# Tuning a minibinder against a bacterial capsular biosynthesis protein

The target is a bacterial capsular biosynthesis protein.

Target sequence: MDQTTSLIVDIDGTLCDLKTPEQSYLEVAPKPSVIEQLRAYQTAGFRIVLFTSRQMRTYNGNLGQINKYTAPVTAKWLDRYDVPYDEIMFGKPWAGRGGYYIDDRAFRPSEFLNHTPAELEALVDKERNVH

Starting minibinder sequence: SKKAFLQKLIDDPDPRRAVLAAFFTLNLLEDAADLREFGDRVAARFEEVKGQLTEKARKLIRRYLRKIAEEVAAQ

Structure prediction before any mutation:
């Protein structure tokens, strides 16, 4: 069984700007530095899995409506900007207003852009020593 | 350090790591002398492993090496 090294990557605020109320999701501006770095990683053998909470608030967690309304627009946007990915998963829990995701192997987009994999792993090791 | 990390990518037995070596040489190093030094090392590694790479990977490394050379010339 092959050991697969993956990047699990958010969409809103990571691959693109947050949508304003006046924009559609087709109009959100991409973040080209993140996309190009993901392209280099994918080409180097990393599997890219997109995992998004997009419109989970809007549809109150209804995955059927996400499949019908969110997924097609998202796929069109990803194609427009030639975003590298191997899988896409919808239905990531929305953290709510004032909520956050906490994970010892999660990094901010700026940390991804400004660190090598070795530097990121050192941050993981440092986190193990909390306590 | 940045240079030690780049050398580890260049020395990595997985030929696909040459893609990351090229990418990070271009995007982590700022000084023309450093860019030239590691650009040359990445180019040498690429020539060594290019037969084991996909055409997509070869095209991408060539693009990064060209951009490294352009940045060196611009300084």
């Amino acid at each position: 069984m092959d050991q697969t090294t993956s990047l699990i990557v958010d969409i809103d605020g990571t691959l693109c700007d947050l949508k304003t109320p006046e924009q559609s999701y087709l109009e959100v501006a991409p973040k080209p530095s993140v996309i190009e770095q993901l392209r280099a990683y994918q080409t180097a053998g990393f599997r890219i899995v997109l995992f998004t909470s997009r419109q989970m608030r809007t549809y109150n967690g209804n995955l059927g409506q996400i499949n019908k309304y969110t997924a097609p627009v998202t796929a069109k946007w990803l194609d427009r900007y030639d975003v590298p990915y191997d899988e896409i998963m919808f239905g990531k829990p929305w953290a709510g207003r004032g909520g956050y995701y906490i994970d010892d192997r999660a990094f901010r987009p700026s940390e991804f852009l400004n660190h090598t994999p070795a530097e990121l792993e050192a941050l993981v090791d440092k986190e193990r020593n909390v306590h | 350090s940045k240079k030690a990390f780049l050398q580890k990518l260049i020395d990595d037995p997985d030929p696909r790591r040459a893609v990351l070596a090229a990418f990070f040489t271009l995007n982590l190093l700022e000084d023309a002398a450093d860019l030239r030094e590691f650009g040359d090392r990445v180019a040498a590694r690429f020539e060594e492993v290019k037969g084991q790479l996909t055409e997509k990977a070869r095209k991408l490394i060539r693009r990064y090496l060209r951009k490294i050379a352009e940045e060196v010339a611009a300084q």

All structures and binding effects here are computed predictions that only experiments could confirm.

## Round 1: Y64K

Binder Y64, on helix 4, hydrogen-bonds to target E36. As a result of swapping it for lysine, predicted affinity decreases, and the starting design remains the incumbent, the best so far.

The variant cannot be placed reliably on the target, so its contacts are unknown. Lysine could in principle pair with glutamate, but its flexible chain may be a poor substitute for a ring that holds a hydroxyl in place.

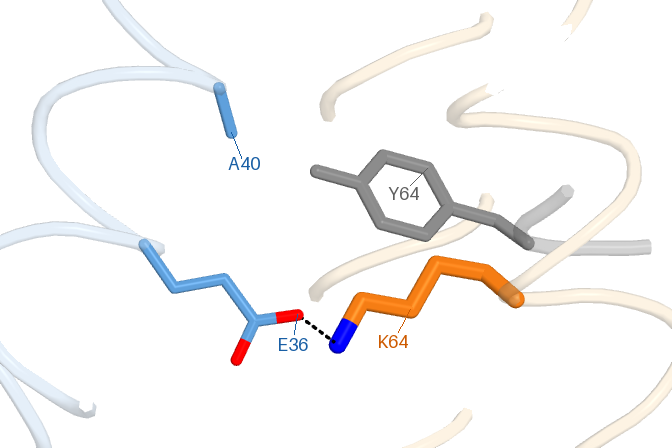
Y64K near target E36 and A40, with the old side chain in gray, the new one in orange and target residues in blue. The close-ups each come from a single predicted structure, whose polar contacts are dashed; the text follows the consensus of the predictions, so the two can differ.

## Round 2: F5G

Binder F5, on helix 1, rests against target T116 and P117, and glycine removes its side chain altogether. The predicted effect of F5G on binding is strongly positive, and the variant becomes the incumbent.

G5 only grazes target T116 and A118, but its neighbors gain contacts. Binder K2 forms a hydrogen bond to the backbone of target N114 and a salt bridge with E119, while binder L9 settles on target P117. The bulky ring probably keeps helix 1 from seating this way, so even a residue that touches the target can be an obstacle.

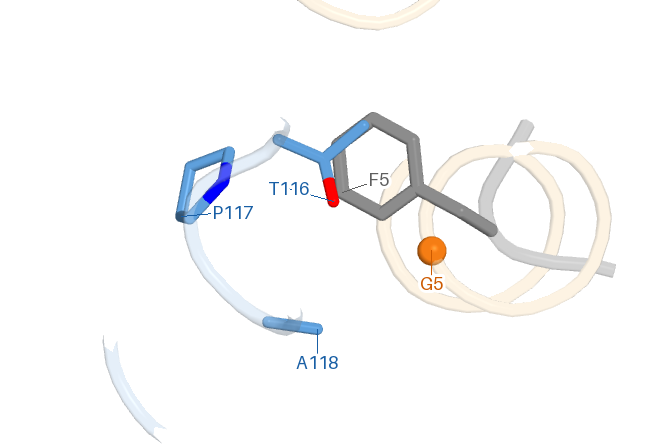
F5G beside target T116, P117 and A118.

## Round 3: F24R

In the incumbent, F24 on helix 2 nestles among target Q37, Y41, H115, T116 and P117. For the F24R variant, predicted affinity declines sharply, and the swap is dropped.

No dependable bound structure emerges. Phenylalanine spans two segments of the target here, and arginine likely fits poorly because its charged tip would have to shed water with no acidic partner among those residues.

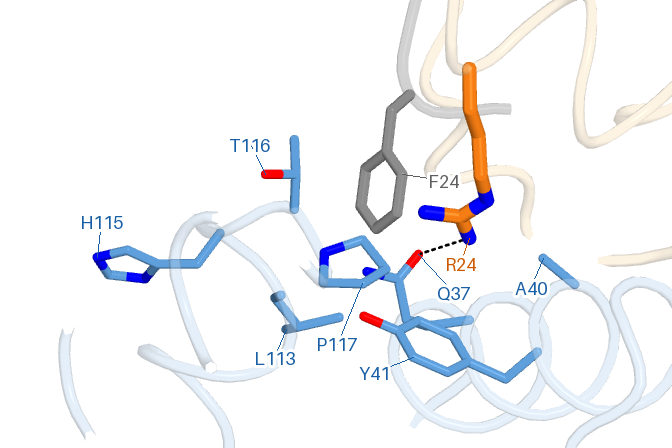
F24R among target Q37, Y41, H115, T116 and P117.

## Round 4: K8M and L20H

Binder K8 brushes target A118, while binder L20, on helix 2, lies against target A40, Y41, A44 and F46. Together, K8M and L20H make predicted binding much weaker, so the incumbent stays.

M8 now leans on target A118, and H20 keeps the leucine's partners except A40. Binder R17 loses a hydrogen bond to the backbone of target A44, and binder V19 loses contact with that alanine too. A polar histidine on a hydrophobic patch is the likelier cause, though the swaps are not tested separately.

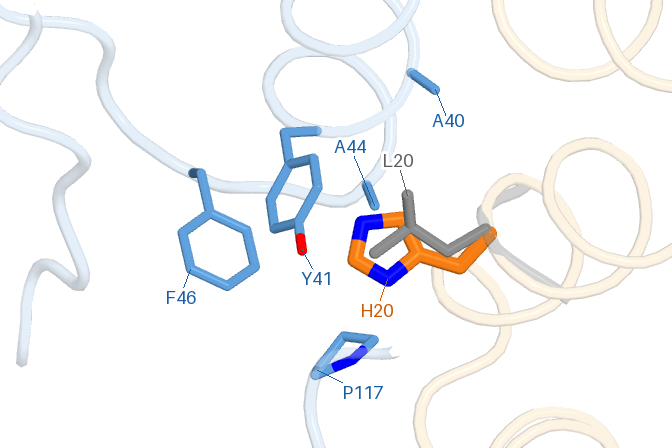
L20H against target A40, Y41, A44, F46 and P117.

## Round 5: F24S

Small, polar serine replaces the binder ring that reaches target Q37, Y41 and H115 through P117. As a result of F24S, computed affinity decreases, and F24 is kept.

S24 makes no lasting contact. Binder L6 picks up target T116 and binder L20 picks up P117, but both V19 and L20 of the binder leave target A40. The binder appears to shift around the vacancy without making up for the missing ring.

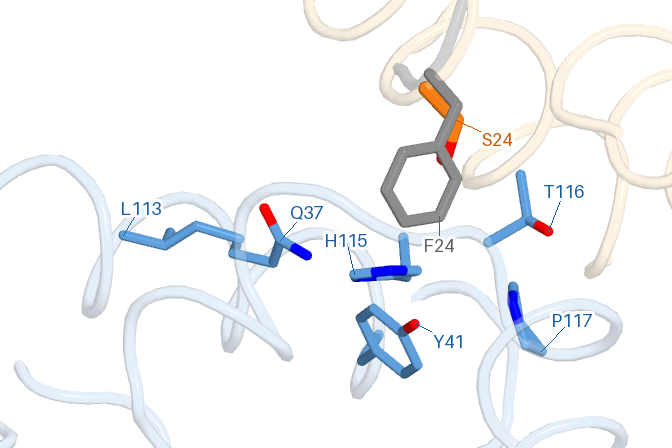
F24S with target Q37, Y41, H115, T116 and P117.

## Round 6: L6H and L20M

Binder L6 lightly touches target T116, and binder L20 covers target A40, Y41, A44 and F46. The modelled effect of L6H with L20M on binding is strongly negative, and neither is kept.

The variant's position on the target is too uncertain to assign contacts. Methionine is hydrophobic but longer and more flexible than leucine, so shape may matter at position 20, although the histidine could also be responsible.

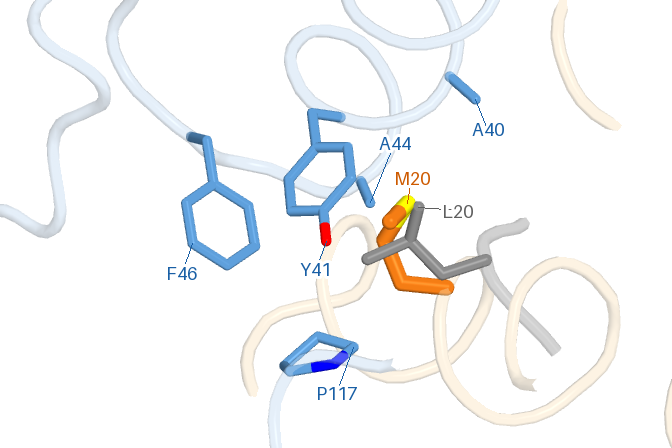
L20M, with the variant laid onto the incumbent's pose, near target A40, Y41, A44 and F46.

## Round 7: G5Q and L28Y

Binder G5 skims target T116 and A118, and binder L28, on helix 2, contacts target N114. For the variant with G5Q and L28Y, predicted affinity declines, leaving the incumbent in place.

Q5 hydrogen-bonds to target T116 and touches E119. Y28 lies along target N114, H115 and T116 and hydrogen-bonds to their backbone. Yet the contacts that binder K2 and L9 gained in round 2 disappear. Restoring a side chain at position 5 plausibly displaces helix 1, at a cost the new hydrogen bonds do not cover, though Y28 may contribute.

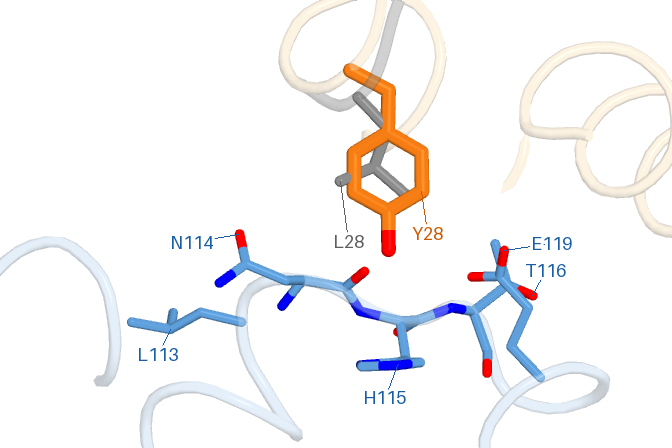
L28Y alongside target L113, N114, H115, T116 and E119.

## Round 8: R16G

Binder R16, early in helix 2, leans on target A44 and G45, where a target helix gives way to a loop. R16G makes predicted binding much weaker and is set aside.

G16 has no stable contact, binder R17 loses its hydrogen bond to target A44, and binder F23 parts from target E36. Glycine probably costs packing here, and its flexibility may also loosen the binder's helix.

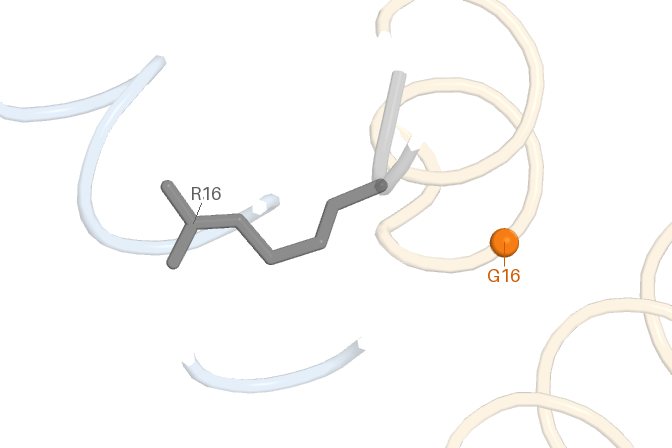
R16G, with the old binder laid onto the new pose and no target residue near enough to draw.

## Round 9: D14M and F24Y

Binder D14, in a loop, just reaches target A44, while binder F24 sits between target Q37 and Y41 and the stretch from H115 to P117. As a result of D14M and F24Y, expected affinity decreases steeply, and the incumbent stands.

The complex cannot be modelled with confidence. Tyrosine adds only a hydroxyl, which hints that the F24 site has little tolerance for extra bulk or polarity, but D14M prevents a firm conclusion.

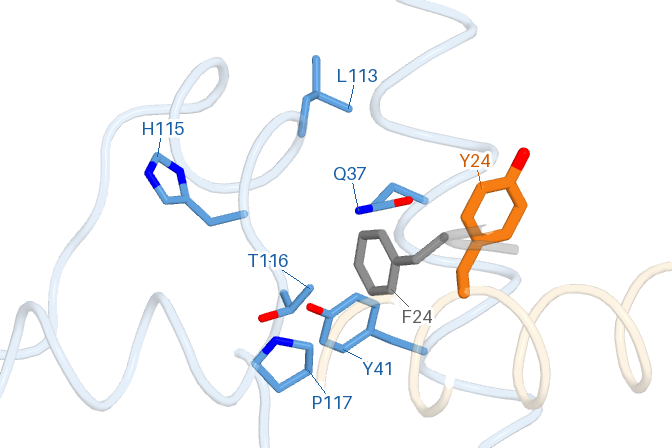
F24Y among target Q37, Y41, H115, T116 and P117.

## Round 10: D14E and A57T

Both binder residues lie at the rim, with D14 grazing target A44, and A57, on helix 4, grazing target T43. The predicted effect of D14E with A57T on binding is negative, so both are dropped.

E14 holds no steady contact, while T57 sits more fully against target T43. These small changes do not explain the decline.

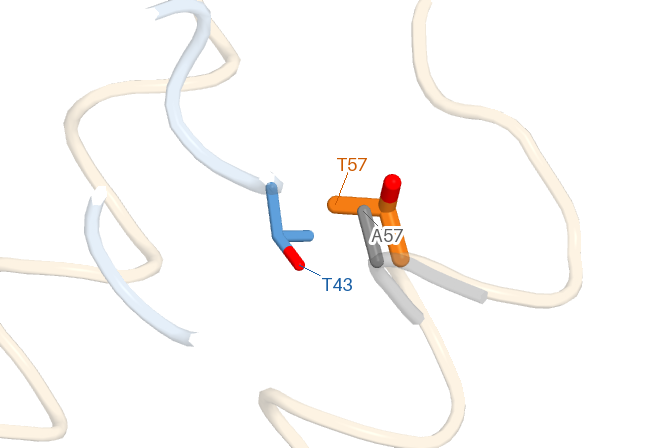
A57T next to target T43.

## Round 11: L6Q

Binder L6, on helix 1, makes only glancing contact with target T116. For the L6Q variant, modelled affinity declines, and the incumbent is unchanged.

Q6 touches T116 just as lightly, but binder L9 comes off target P117 and binder R17 loses its hydrogen bond to target A44. A nonpolar residue at position 6 may help indirectly, by positioning helix 1.

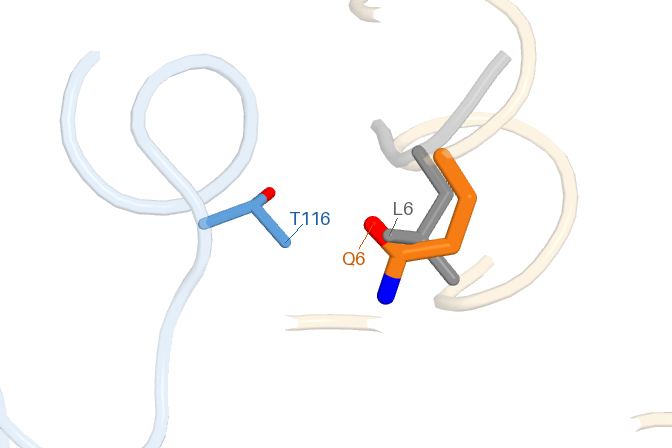
L6Q beside target T116.

## Round 12: K2R and L20R

Binder K2 hydrogen-bonds to the backbone of target N114 and pairs with E119, while binder L20 occupies the patch formed by target A40, Y41, A44 and F46. K2R and L20R together make computed binding far weaker, and neither goes forward.

There is no trustworthy pose to inspect. K2R preserves a charge, whereas L20R puts one on a hydrophobic surface, making it the stronger suspect.

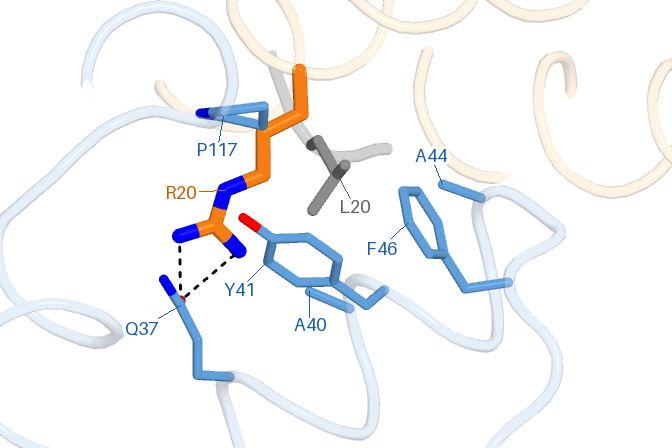
L20R facing target Q37, A40, Y41, A44, F46 and P117.

## Round 13: R16F and Y64F

Binder R16 rests on target A44 and G45, and in the incumbent, Y64 only brushes target A40. As a result of R16F and Y64F, predicted affinity falls greatly, and the pair is discarded.

The binder's placement is unresolved. A rigid ring may suit the end of the target helix poorly, or the tyrosine hydroxyl, which reaches target E36 in the starting design, may still matter. This round cannot distinguish the two.

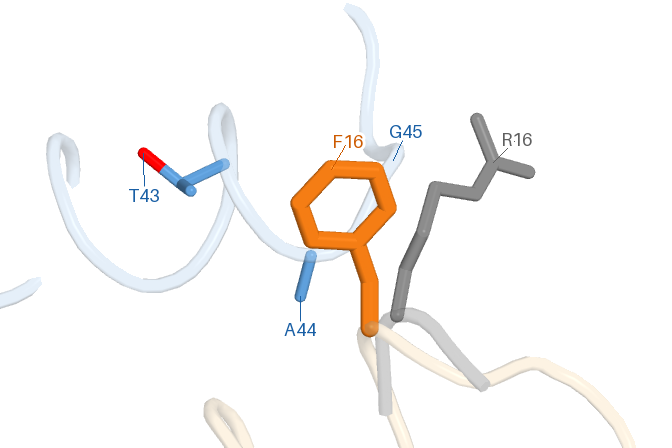
R16F, with the variant laid onto the incumbent's pose, near target T43, A44 and G45.

## Round 14: R16T and R17M

Binder R16 contacts target A44 and G45, while its neighbor R17 hydrogen-bonds to the backbone of target A44 and lies on F46. The predicted effect of R16T with R17M on binding is about neutral, so the incumbent stays.

T16 touches target A44 and makes its own hydrogen bond to that backbone, while M17 only skims target A44 and F46. Neither positive charge seems essential, perhaps because threonine maintains a hold on the end of the target helix.

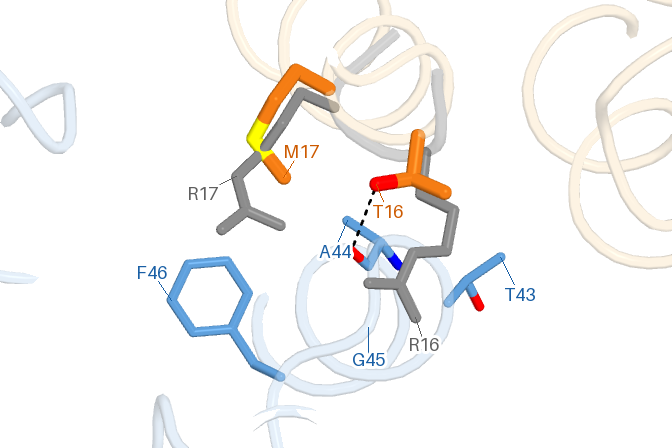
R16T and R17M by target T43, A44, G45 and F46.

## Round 15: F24D

Aspartate replaces the binder phenylalanine that contacts target Q37, Y41, H115, T116 and P117. For the F24D variant, predicted affinity declines heavily, and F24 stays.

No reliable bound arrangement is found. Short and charged, aspartate can neither fill the ring's space nor leave water cheaply. With the arginine, serine and tyrosine variants, this suggests a site suited to a large, fully nonpolar side chain.

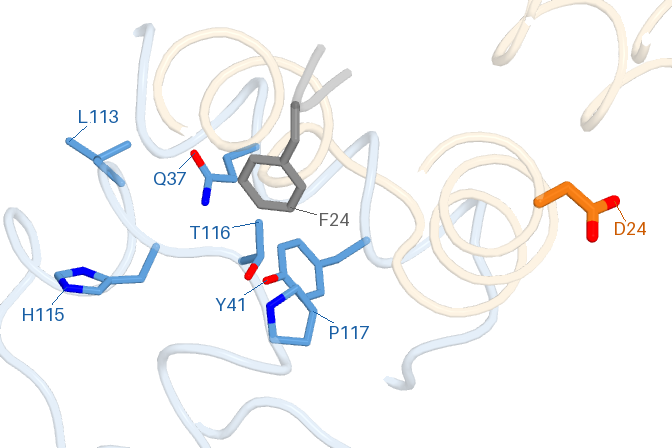
F24D, with the variant laid onto the incumbent's pose, among target Q37, Y41, H115, T116 and P117.

## Round 16: R17Y

Binder R17 lies on target F46 and donates a hydrogen bond to the backbone of target A44. R17Y makes predicted binding essentially no different, and the incumbent is retained.

Y17 keeps the contact with F46 but not the hydrogen bond, and binder V19 slips off target A44. Both interactions therefore look dispensable, so their loss alone is unlikely to explain the earlier declines.

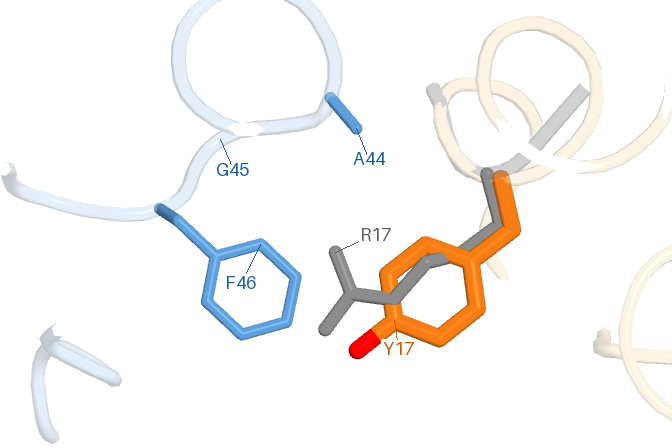
R17Y near target A44, G45 and F46.

## Round 17: L6I and R17M

Binder L6 grazes target T116, and binder R17 engages target F46 and the backbone of A44. As a result of L6I and R17M, predicted affinity increases, and this variant becomes the incumbent.

I6 still only grazes T116. M17 packs against target A44 without the hydrogen bond, and binder V19 loses its contact with A44. Isoleucine may position helix 1 better, or methionine may suit the nonpolar alanine, but the contacts give no clear explanation. Neither swap is tested alone, so the gain belongs to the pair.

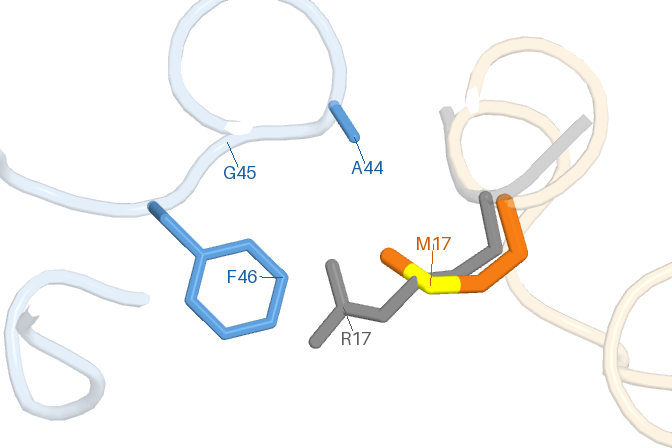
R17M beside target A44, G45 and F46.

## Round 18: K2Y and F23Q

Binder K2 hydrogen-bonds to the backbone of target N114 and holds target E119 through both a salt bridge and its own backbone. Binder F23, on helix 2, covers target E36, Q37 and A40. The computed effect of K2Y with F23Q on binding is negative, and the incumbent stands.

Y2 rests on target E119 and keeps the backbone hydrogen bond to it, but loses the salt bridge and the bond to N114. Q23 hydrogen-bonds to target Q37 and still touches A40, though not E36, and binder Y64 gains contact with target A40. The lost charge pair, the lost aromatic surface or both could account for the decline.

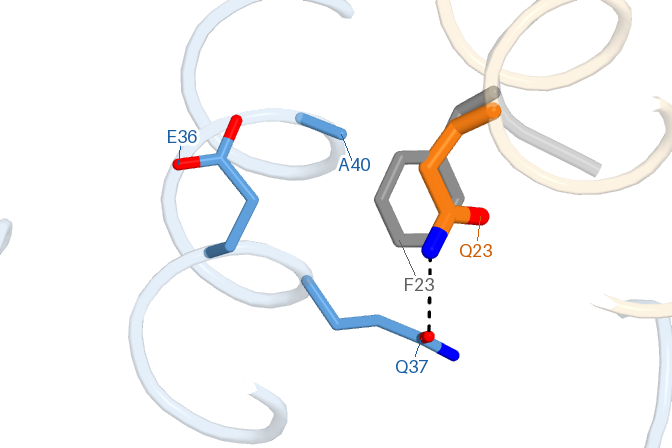
F23Q against target E36, Q37 and A40.

## The best design

The top-ranked design comes from round 17 and carries F5G, L6I and R17M. It is predicted to bind far better than the start, and its interface is modelled with confidence.

Final sequence: SKKAGIQKLIDDPDPRMAVLAAFFTLNLLEDAADLREFGDRVAARFEEVKGQLTEKARKLIRRYLRKIAEEVAAQ

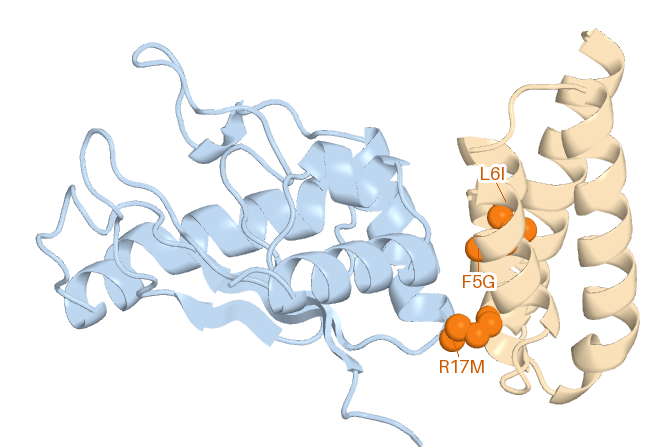
The whole final complex, with the target in pale blue, the binder in pale orange and side chains that differ from the start as orange spheres.

## What this target wants from a binder

The predictions favor a nonpolar core on binder helix 2: leucine at 20 against target A40, Y41 and A44, and phenylalanine at 24 bridging target Q37 and Y41 to H115, T116 and P117. Every variant that alters either position ranks lower, though L20 is only changed alongside another swap. Binder V19 and F23 extend this surface along the target helix, and binder L28 meets target N114.

On helix 1, they favor glycine at 5, which appears to let lysine at 2 reach target N114 and E119 and leucine at 9 reach target P117. Position 6 does best with an aliphatic side chain. On helix 4, the best design keeps L60 against target T43, with R63 and Y64 as polar partners for target E36. Binder position 16 seems to need a side chain that holds target A44, as arginine or threonine does, while 17 accepts arginine, tyrosine or methionine.

The predictions argue against charge or polarity at binder positions 20 and 24, bulk at 5, glycine at 16 and lysine at 64. They also caution against adding hydrogen bonds at the expense of contacts that already seat the binder.